# Shaping a minibinder against a DUF7666 protein

The starting design is an 82-residue helical minibinder that rests three helices against its target, a DUF7666 domain-containing protein from Eubacteriales. Every structure and binding change here is a computational prediction, not an observation.

Target: MRNVAAPVLYGKAEMPWTGIFSLSAVTKKKMETGSKKAVWERGYMKIAYKAFRPDLSCQAGGSTYQYQLQKWNEIKEAKCRETGFHCAEDPLDCLSYYPVWEQAVYYMVAADGDIDEDACDSKIACTRLRLLKKMTKEAYIYVALVYMVQHPTRNWNANVKRERAVADRNQMAVSRGKNPTAKGGLGAVLGLAREAPDGCGITEIAVCVVDGKRYLPDVYYDVNGNEVLI

Starting design: DEDELEDELKEIFEEALDDEDPEEAIEEAIEEHAEDADRIWDVMMRDYPLRLLRRRGISPEAFSIMWTALQRKLIRKVEEEE

In silico complex, binder last:
Amino acid sequence: MRNVAAPVLYGKAEMPWTGIFSLSAVTKKKMETGSKKAVWERGYMKIAYKAFRPDLSCQAGGSTYQYQLQKWNEIKEAKCRETGFHCAEDPLDCLSYYPVWEQAVYYMVAADGDIDEDACDSKIACTRLRLLKKMTKEAYIYVALVYMVQHPTRNWNANVKRERAVADRNQMAVSRGKNPTAKGGLGAVLGLAREAPDGCGITEIAVCVVDGKRYLPDVYYDVNGNEVLI
Amino acid sequence: DEDELEDELKEIFEEALDDEDPEEAIEEAIEEHAEDADRIWDVMMRDYPLRLLRRRGISPEAFSIMWTALQRKLIRKVEEEE
């Protein structure tokens, strides 16, 4: 499905291609070349998220791949390997690779080239990947909540807790439900998503950074930023 | 000095949210401040703008449209570098 004003570029309506998110005139000129033209006609870039080692390396097929900023990273052969470049449309799907936030760097990425995705899963494998924006904890939880708003009926990532969530210091917690609450240690980021009473969509979202000032450690907060005694 | 720049971007964001069509106003503001897209992103991804959106009655769905407009700008910036 494509959006009315702009096609659903991020809605994962197409495998392996995406459509009508309008490309610039510059992009259309570049698409006159054989390889880029073929890729664009089958789809267009997808915005996704990926975790990296702090030096921007990752394991790929038994060897280490070194990613570079400000250019497309490319792999020639994506067909007969365990995976090409891996990323996910749900930012929370990237958290399983490192036990704590500080052991990795997280980026918003553009996925392009040959794109392989499962309609039931936010995970993407691709042959072209570009790092767009380094993510903070706060921004990362923010975009995870946006993903929920855009895909409220998809399966929950395991890090999303129904109604009540707790984060260790400097980590993250996401609570979704009718009256969601969350707490955490100092430096934690709390994501809250209130579901509609009918179960149709998300009616409110909030991000609380436990800074010891506005939001105190070990105190539950609701979507309005108010303390809740539980 | 960084606080002054952040405050300036907050004013741009707040002015756009006061418009009768906030989604269009955000898209227009991003277009007008294309060189500042990364900084606008940083401001939008804080707790303060989310609370402001809620006080202005802007739904999460409307906010997701604004977020998509920012994504378009980031993608356009990438495409221009090619």

The binder's third helix sets Trp41 against target Met108, Lys133 and Met135, while its fourth places Leu50 on target Tyr142. The long fifth helix runs from Pro60, beside target Val149, to an acidic tail at target Trp72. Each edit below changes the binder, building on the running best.

## Pro60 to Val, Arg72 to Val

In the prediction, this variant looks like neither a better nor a worse binder than the starting design, which stays. Val60, compact and nonpolar like proline, keeps target Val149 and Thr203 and trades Glu204 for Ile205 as the pose shifts. Binder position 72 has no stable contact either way.

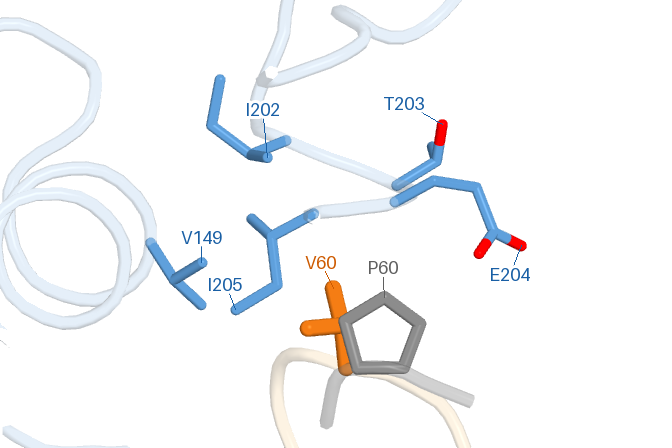
Binder Pro60 to Val near target Val149, Thr203 and Ile205, with the old side chain gray, the new one orange and target residues blue. Each close-up shows one of several predicted models, with close polar atoms joined by dashes; the text goes by what most predictions agree on, which may be fewer bonds.

## Glu61 to Asp, Gln71 to His, Glu79 to Phe

This candidate's predicted grip loosens sharply, and it is dropped. Beforehand, binder Glu61 grazes target Val149, while binder Gln71 and Glu79 lie against target Ile47 and Met45. The edited binder cannot be placed reliably, so contacts cannot explain the loss.

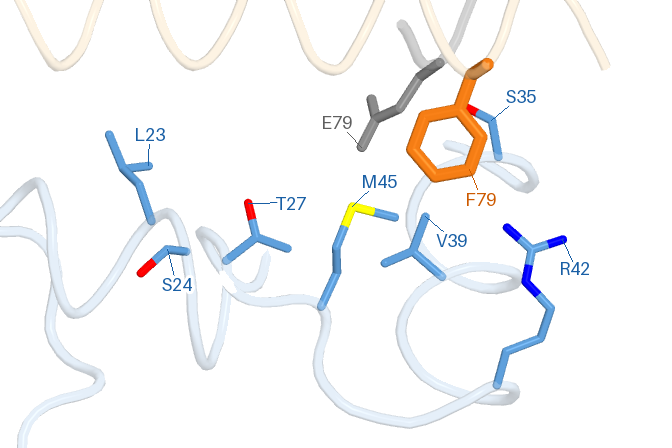
Binder Glu79 to Phe, with target Leu23, Arg42 and Met45.

## Gln71 to Asn, Glu79 to Arg

If we introduce these edits, we see tighter predicted binding. Asn71 still touches target Ile47. Arg79 keeps target Met45 and adds a salt bridge to target Asp112 and a hydrogen bond to the target's Arg42 backbone. Reversing the charge near an aspartate plausibly helps, though neither edit is tested alone. Both carry forward.

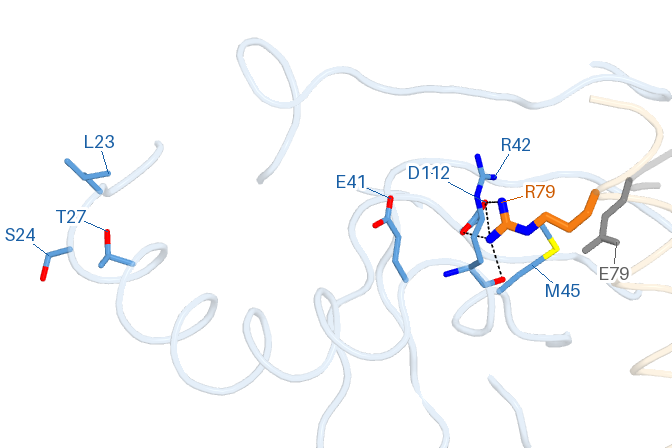
Binder Glu79 to Arg, with target Arg42, Met45 and Asp112.

## Trp67 to Val, Ile75 to Leu

Should the binder carry this pair, its affinity is expected to rise. The smaller Val67 keeps target Val146 but releases Val143, which binder Trp41 and Met45 pick up in a shifted pose. Leu75 adds target Ala110 to its contacts. Less bulk may let the helices settle more snugly, but the two effects cannot be separated. This becomes the running best.

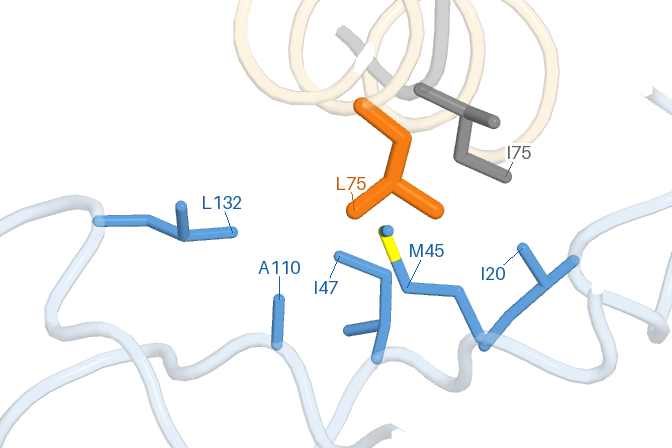
Binder Ile75 to Leu near target Met45, Ile47 and Ala110, with the old binder overlaid on the new pose.

## Arg46 to Gly, Arg72 to Lys

As modelled, this variant binds about as well as the running best and is set aside. Binder residue 46 hydrogen-bonds to target Tyr142 through its backbone, which glycine can do too. Binder position 72 stays unengaged.

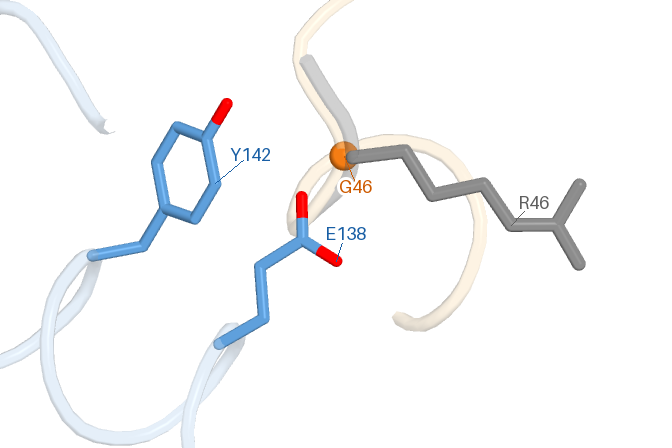
Binder Arg46 to Gly, with target Glu138 and Tyr142.

## Asp47 to Tyr, Ile58 to Ala

The computed grip neither tightens nor loosens, so neither edit stays. Tyr47 gives up backbone hydrogen bonds to target Glu138 and Tyr142, and position 58 remains off the interface. The shifted pose adds a hydrogen bond from binder Ser64 to target Gln150, perhaps compensating.

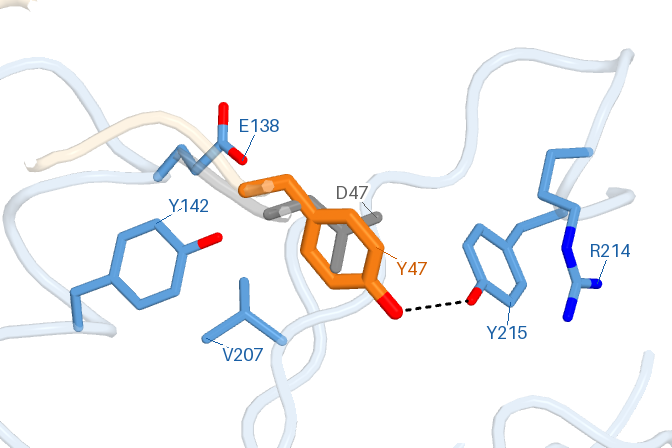
Binder Asp47 to Tyr, with target Glu138, Tyr142 and Val207.

## Arg56 to Lys, Arg72 to Glu

With these edits, we see steady predicted binding, and the running best stands. Position 56 has no lasting contact before or after. Glu72 now leans on target Phe21, without evident benefit.

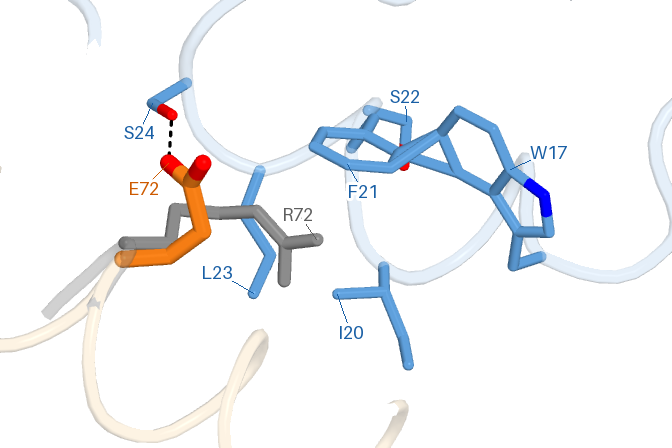
Binder Arg72 to Glu, with target Phe21 and Leu23.

## Ile65 to Val, Glu82 to Asp

Should the binder take both edits, its predicted affinity holds steady, and neither is kept. The shorter Asp82 loses a hydrogen bond to target Trp72 but retains the packing there and the salt bridge to target Arg128. Position 65 stays clear of the target.

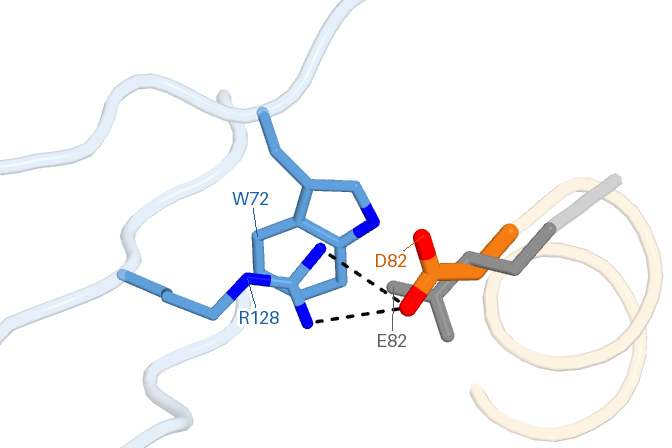
Binder Glu82 to Asp, with target Trp72 and Arg128.

## Trp41 to Ile, Glu61 to Asp

This variant looks like a worse binder in the prediction and is discarded. Binder Trp41 spans target Met108, Lys133, Met135, Ala139 and Val143, whereas Ile41 reaches only Lys133, and the pose moves. Losing the broad ring is a likely cause, although Asp61 also slips back from target Val149.

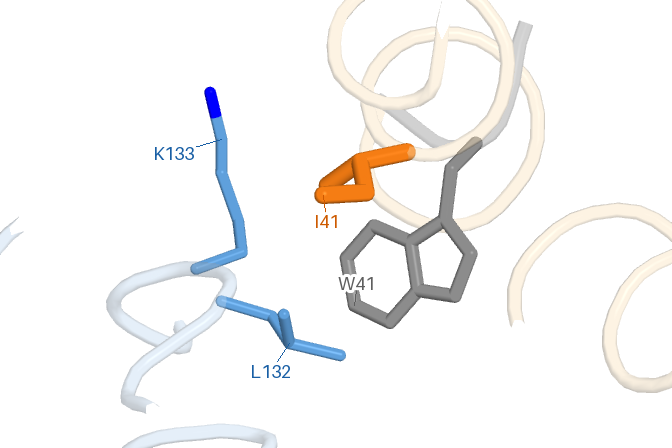
Binder Trp41 to Ile near target Leu132 and Lys133, with the old binder overlaid on the new pose.

## Asp47 to Arg, Thr68 to Ala, Arg72 to Glu

The modelled grip stays about the same, leaving the running best in place. Arg47 keeps the backbone bond to target Tyr142 but not Glu138, and Glu72 only brushes target Leu23. Ala68 lacks threonine's hydroxyl and loses the hydrogen bond to target Gln150, suggesting that bond is dispensable.

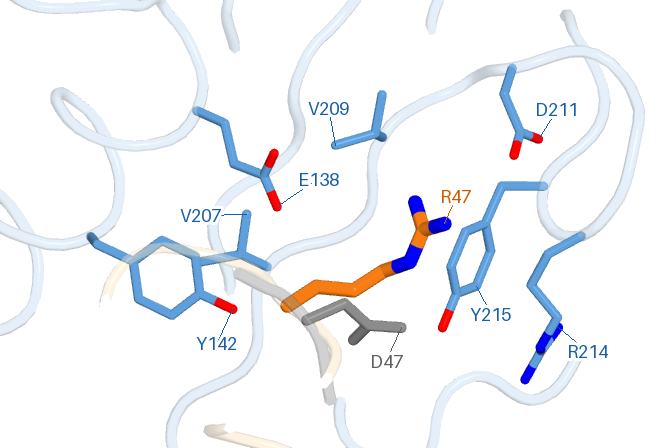
Binder Asp47 to Arg, with target Glu138 and Tyr142.

## Glu23 to Lys, Met45 to Leu, Thr68 to Ala

If we make these edits, we see looser predicted binding, so they are dropped. As the pose shifts, the binder's branched Leu45 keeps target Tyr142 but exchanges Ala139 and Val143 for Met135. Ala68 again loses target Gln150, a loss tolerated earlier, and position 23 has no stable contact. Suspicion therefore falls on replacing the flexible methionine, without proof.

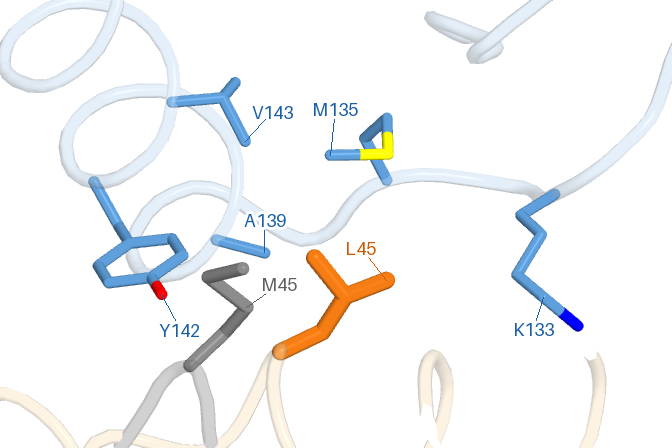
Binder Met45 to Leu, with target Met135, Ala139, Tyr142 and Val143.

## Glu31 to Asn, Pro60 to Lys

Should the binder carry these, its affinity is predicted to fall, and they are left behind. Position 31 is off the interface, while Lys60 loses target Val149 and Glu204. The tolerated valine kept Val149, so a long, charged side chain may fit poorly against that nonpolar residue.

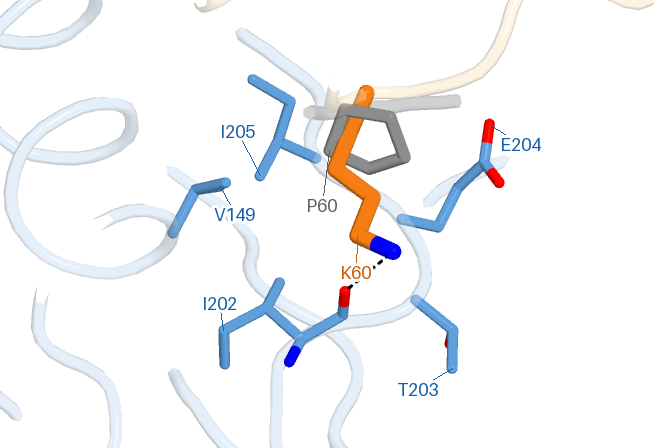
Binder Pro60 to Lys, with target Val149, Glu204 and Ile205.

## Glu23 to Tyr, Trp41 to Gln, Asn71 to Trp

As computed, this variant looks like a far worse binder than the running best and is rejected. Gln41 merely skims target Met108 and Lys133, while bulky Trp71 extends from target Ile47 to Met108 and Val143. The pose shifts, binder Asp38 loses its salt bridge to target Lys133, and Tyr23 grazes target Leu9. Removing Trp41 again accompanies a loss, though crowding at position 71 could contribute.

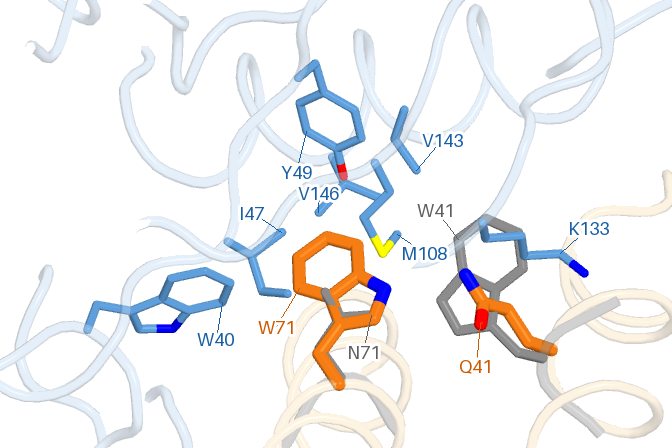
Binder Asn71 to Trp and Trp41 to Gln, with target Ile47, Met108, Lys133 and Val143.

## Glu20 to Asp, Asp47 to Arg

The predicted grip is neither tighter nor looser, and the candidate is passed over. In a shifted pose, Arg47 keeps the backbone bond to target Glu138 and loses the one to Tyr142, suggesting neither is essential. Position 20 makes no lasting contact.

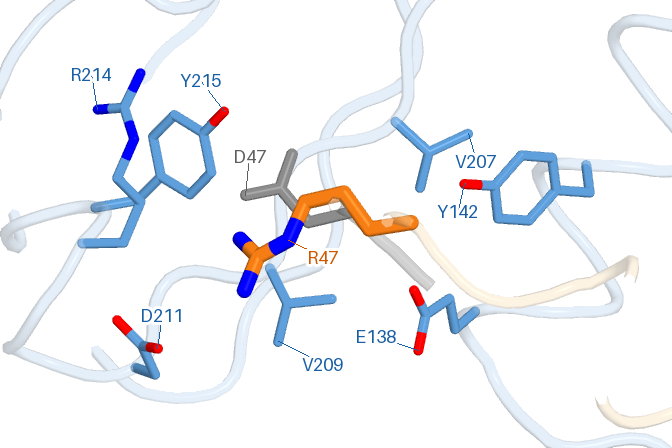
Binder Asp47 to Arg, with target Glu138, Tyr142 and Tyr215.

## Arg51 to Ser, Ser59 to Asn

If we introduce this pair, computed binding holds steady, so the running best remains. Ser51 removes a positive charge near target Arg214, and the previously unengaged position 59 just reaches target Thr203. Easing that possible repulsion brings no apparent gain.

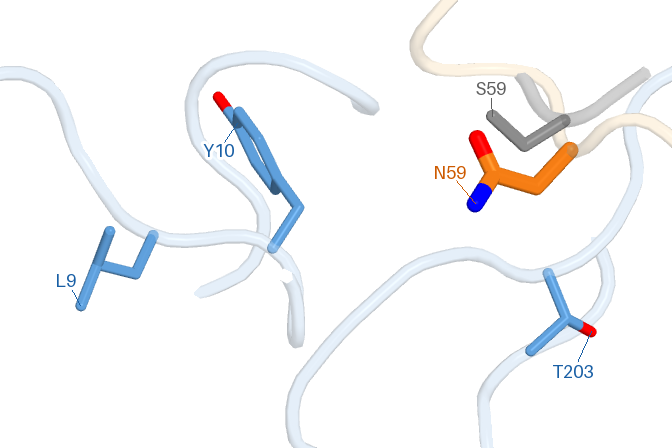
Binder Ser59 to Asn, with target Leu9, Tyr10 and Thr203.

## Leu50 to Arg, Ile65 to Leu, Glu82 to Pro

Should the binder carry all three, its affinity is expected to rise, and they are kept. Pro82 gives up the salt bridge to target Arg128, but removes a negative charge near target Asp112 and makes backbone hydrogen bonds with target Trp72 and Arg130. In the shifted pose, binder Val78 and Glu81 also gain backbone bonds to target Trp72.

Arg50 keeps target Tyr142 while losing Ile205 and Ala206, and position 65 stays out of contact. Better anchoring of the tail is a plausible explanation, but no edit is isolated.

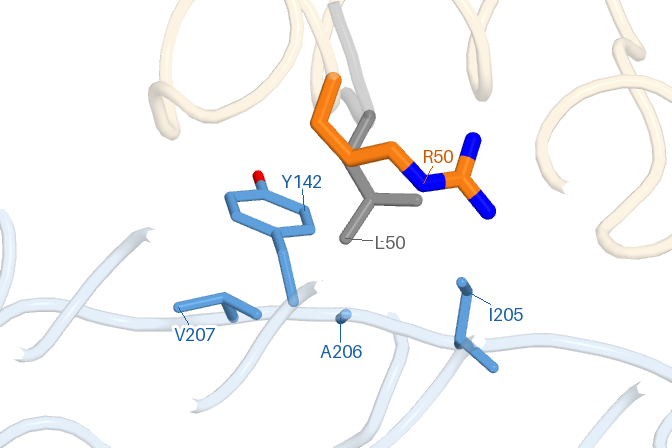
Binder Leu50 to Arg, with target Tyr142, Ile205 and Ala206.

## The resulting design

That candidate is the overall best, predicted to bind far better than the start. It carries Leu50 to Arg, Ile65 to Leu, Trp67 to Val, Gln71 to Asn, Ile75 to Leu, Glu79 to Arg and Glu82 to Pro.

Final design: DEDELEDELKEIFEEALDDEDPEEAIEEAIEEHAEDADRIWDVMMRDYPRRLLRRRGISPEAFSLMVTALNRKLLRKVREEP

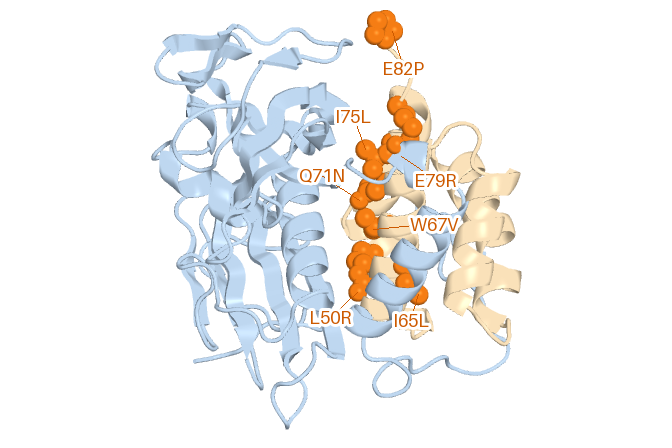
The final complex, with the target pale blue, the binder pale orange and side chains that differ from the start as orange spheres.

## What this target wants

The predictions favor a nonpolar core: a broad aromatic at binder position 41, methionine at 45 against target Ala139 and Val143, and compact proline or valine at 60 beside target Val149. Binder Phe63 adds packing, Arg54 bonds to target backbone, and binder Asp38 and Asp42 pair with target Lys133, though these four go untested.

Along the binder's fifth helix and tail, the favored combination is a small side chain at 67, asparagine at 71, leucine at 75, arginine at 79 and proline at 82, with backbone hydrogen bonds to target Trp72. These arrive in groups, so individual credit is uncertain, and Arg79's salt bridge is absent from the final model.

Binder positions 47 and 72 tolerate varied side chains without gain. The predictions argue against shrinking binder Trp41 and, more tentatively, against leucine at 45, lysine at 60 and aromatic rings at 71 or 79.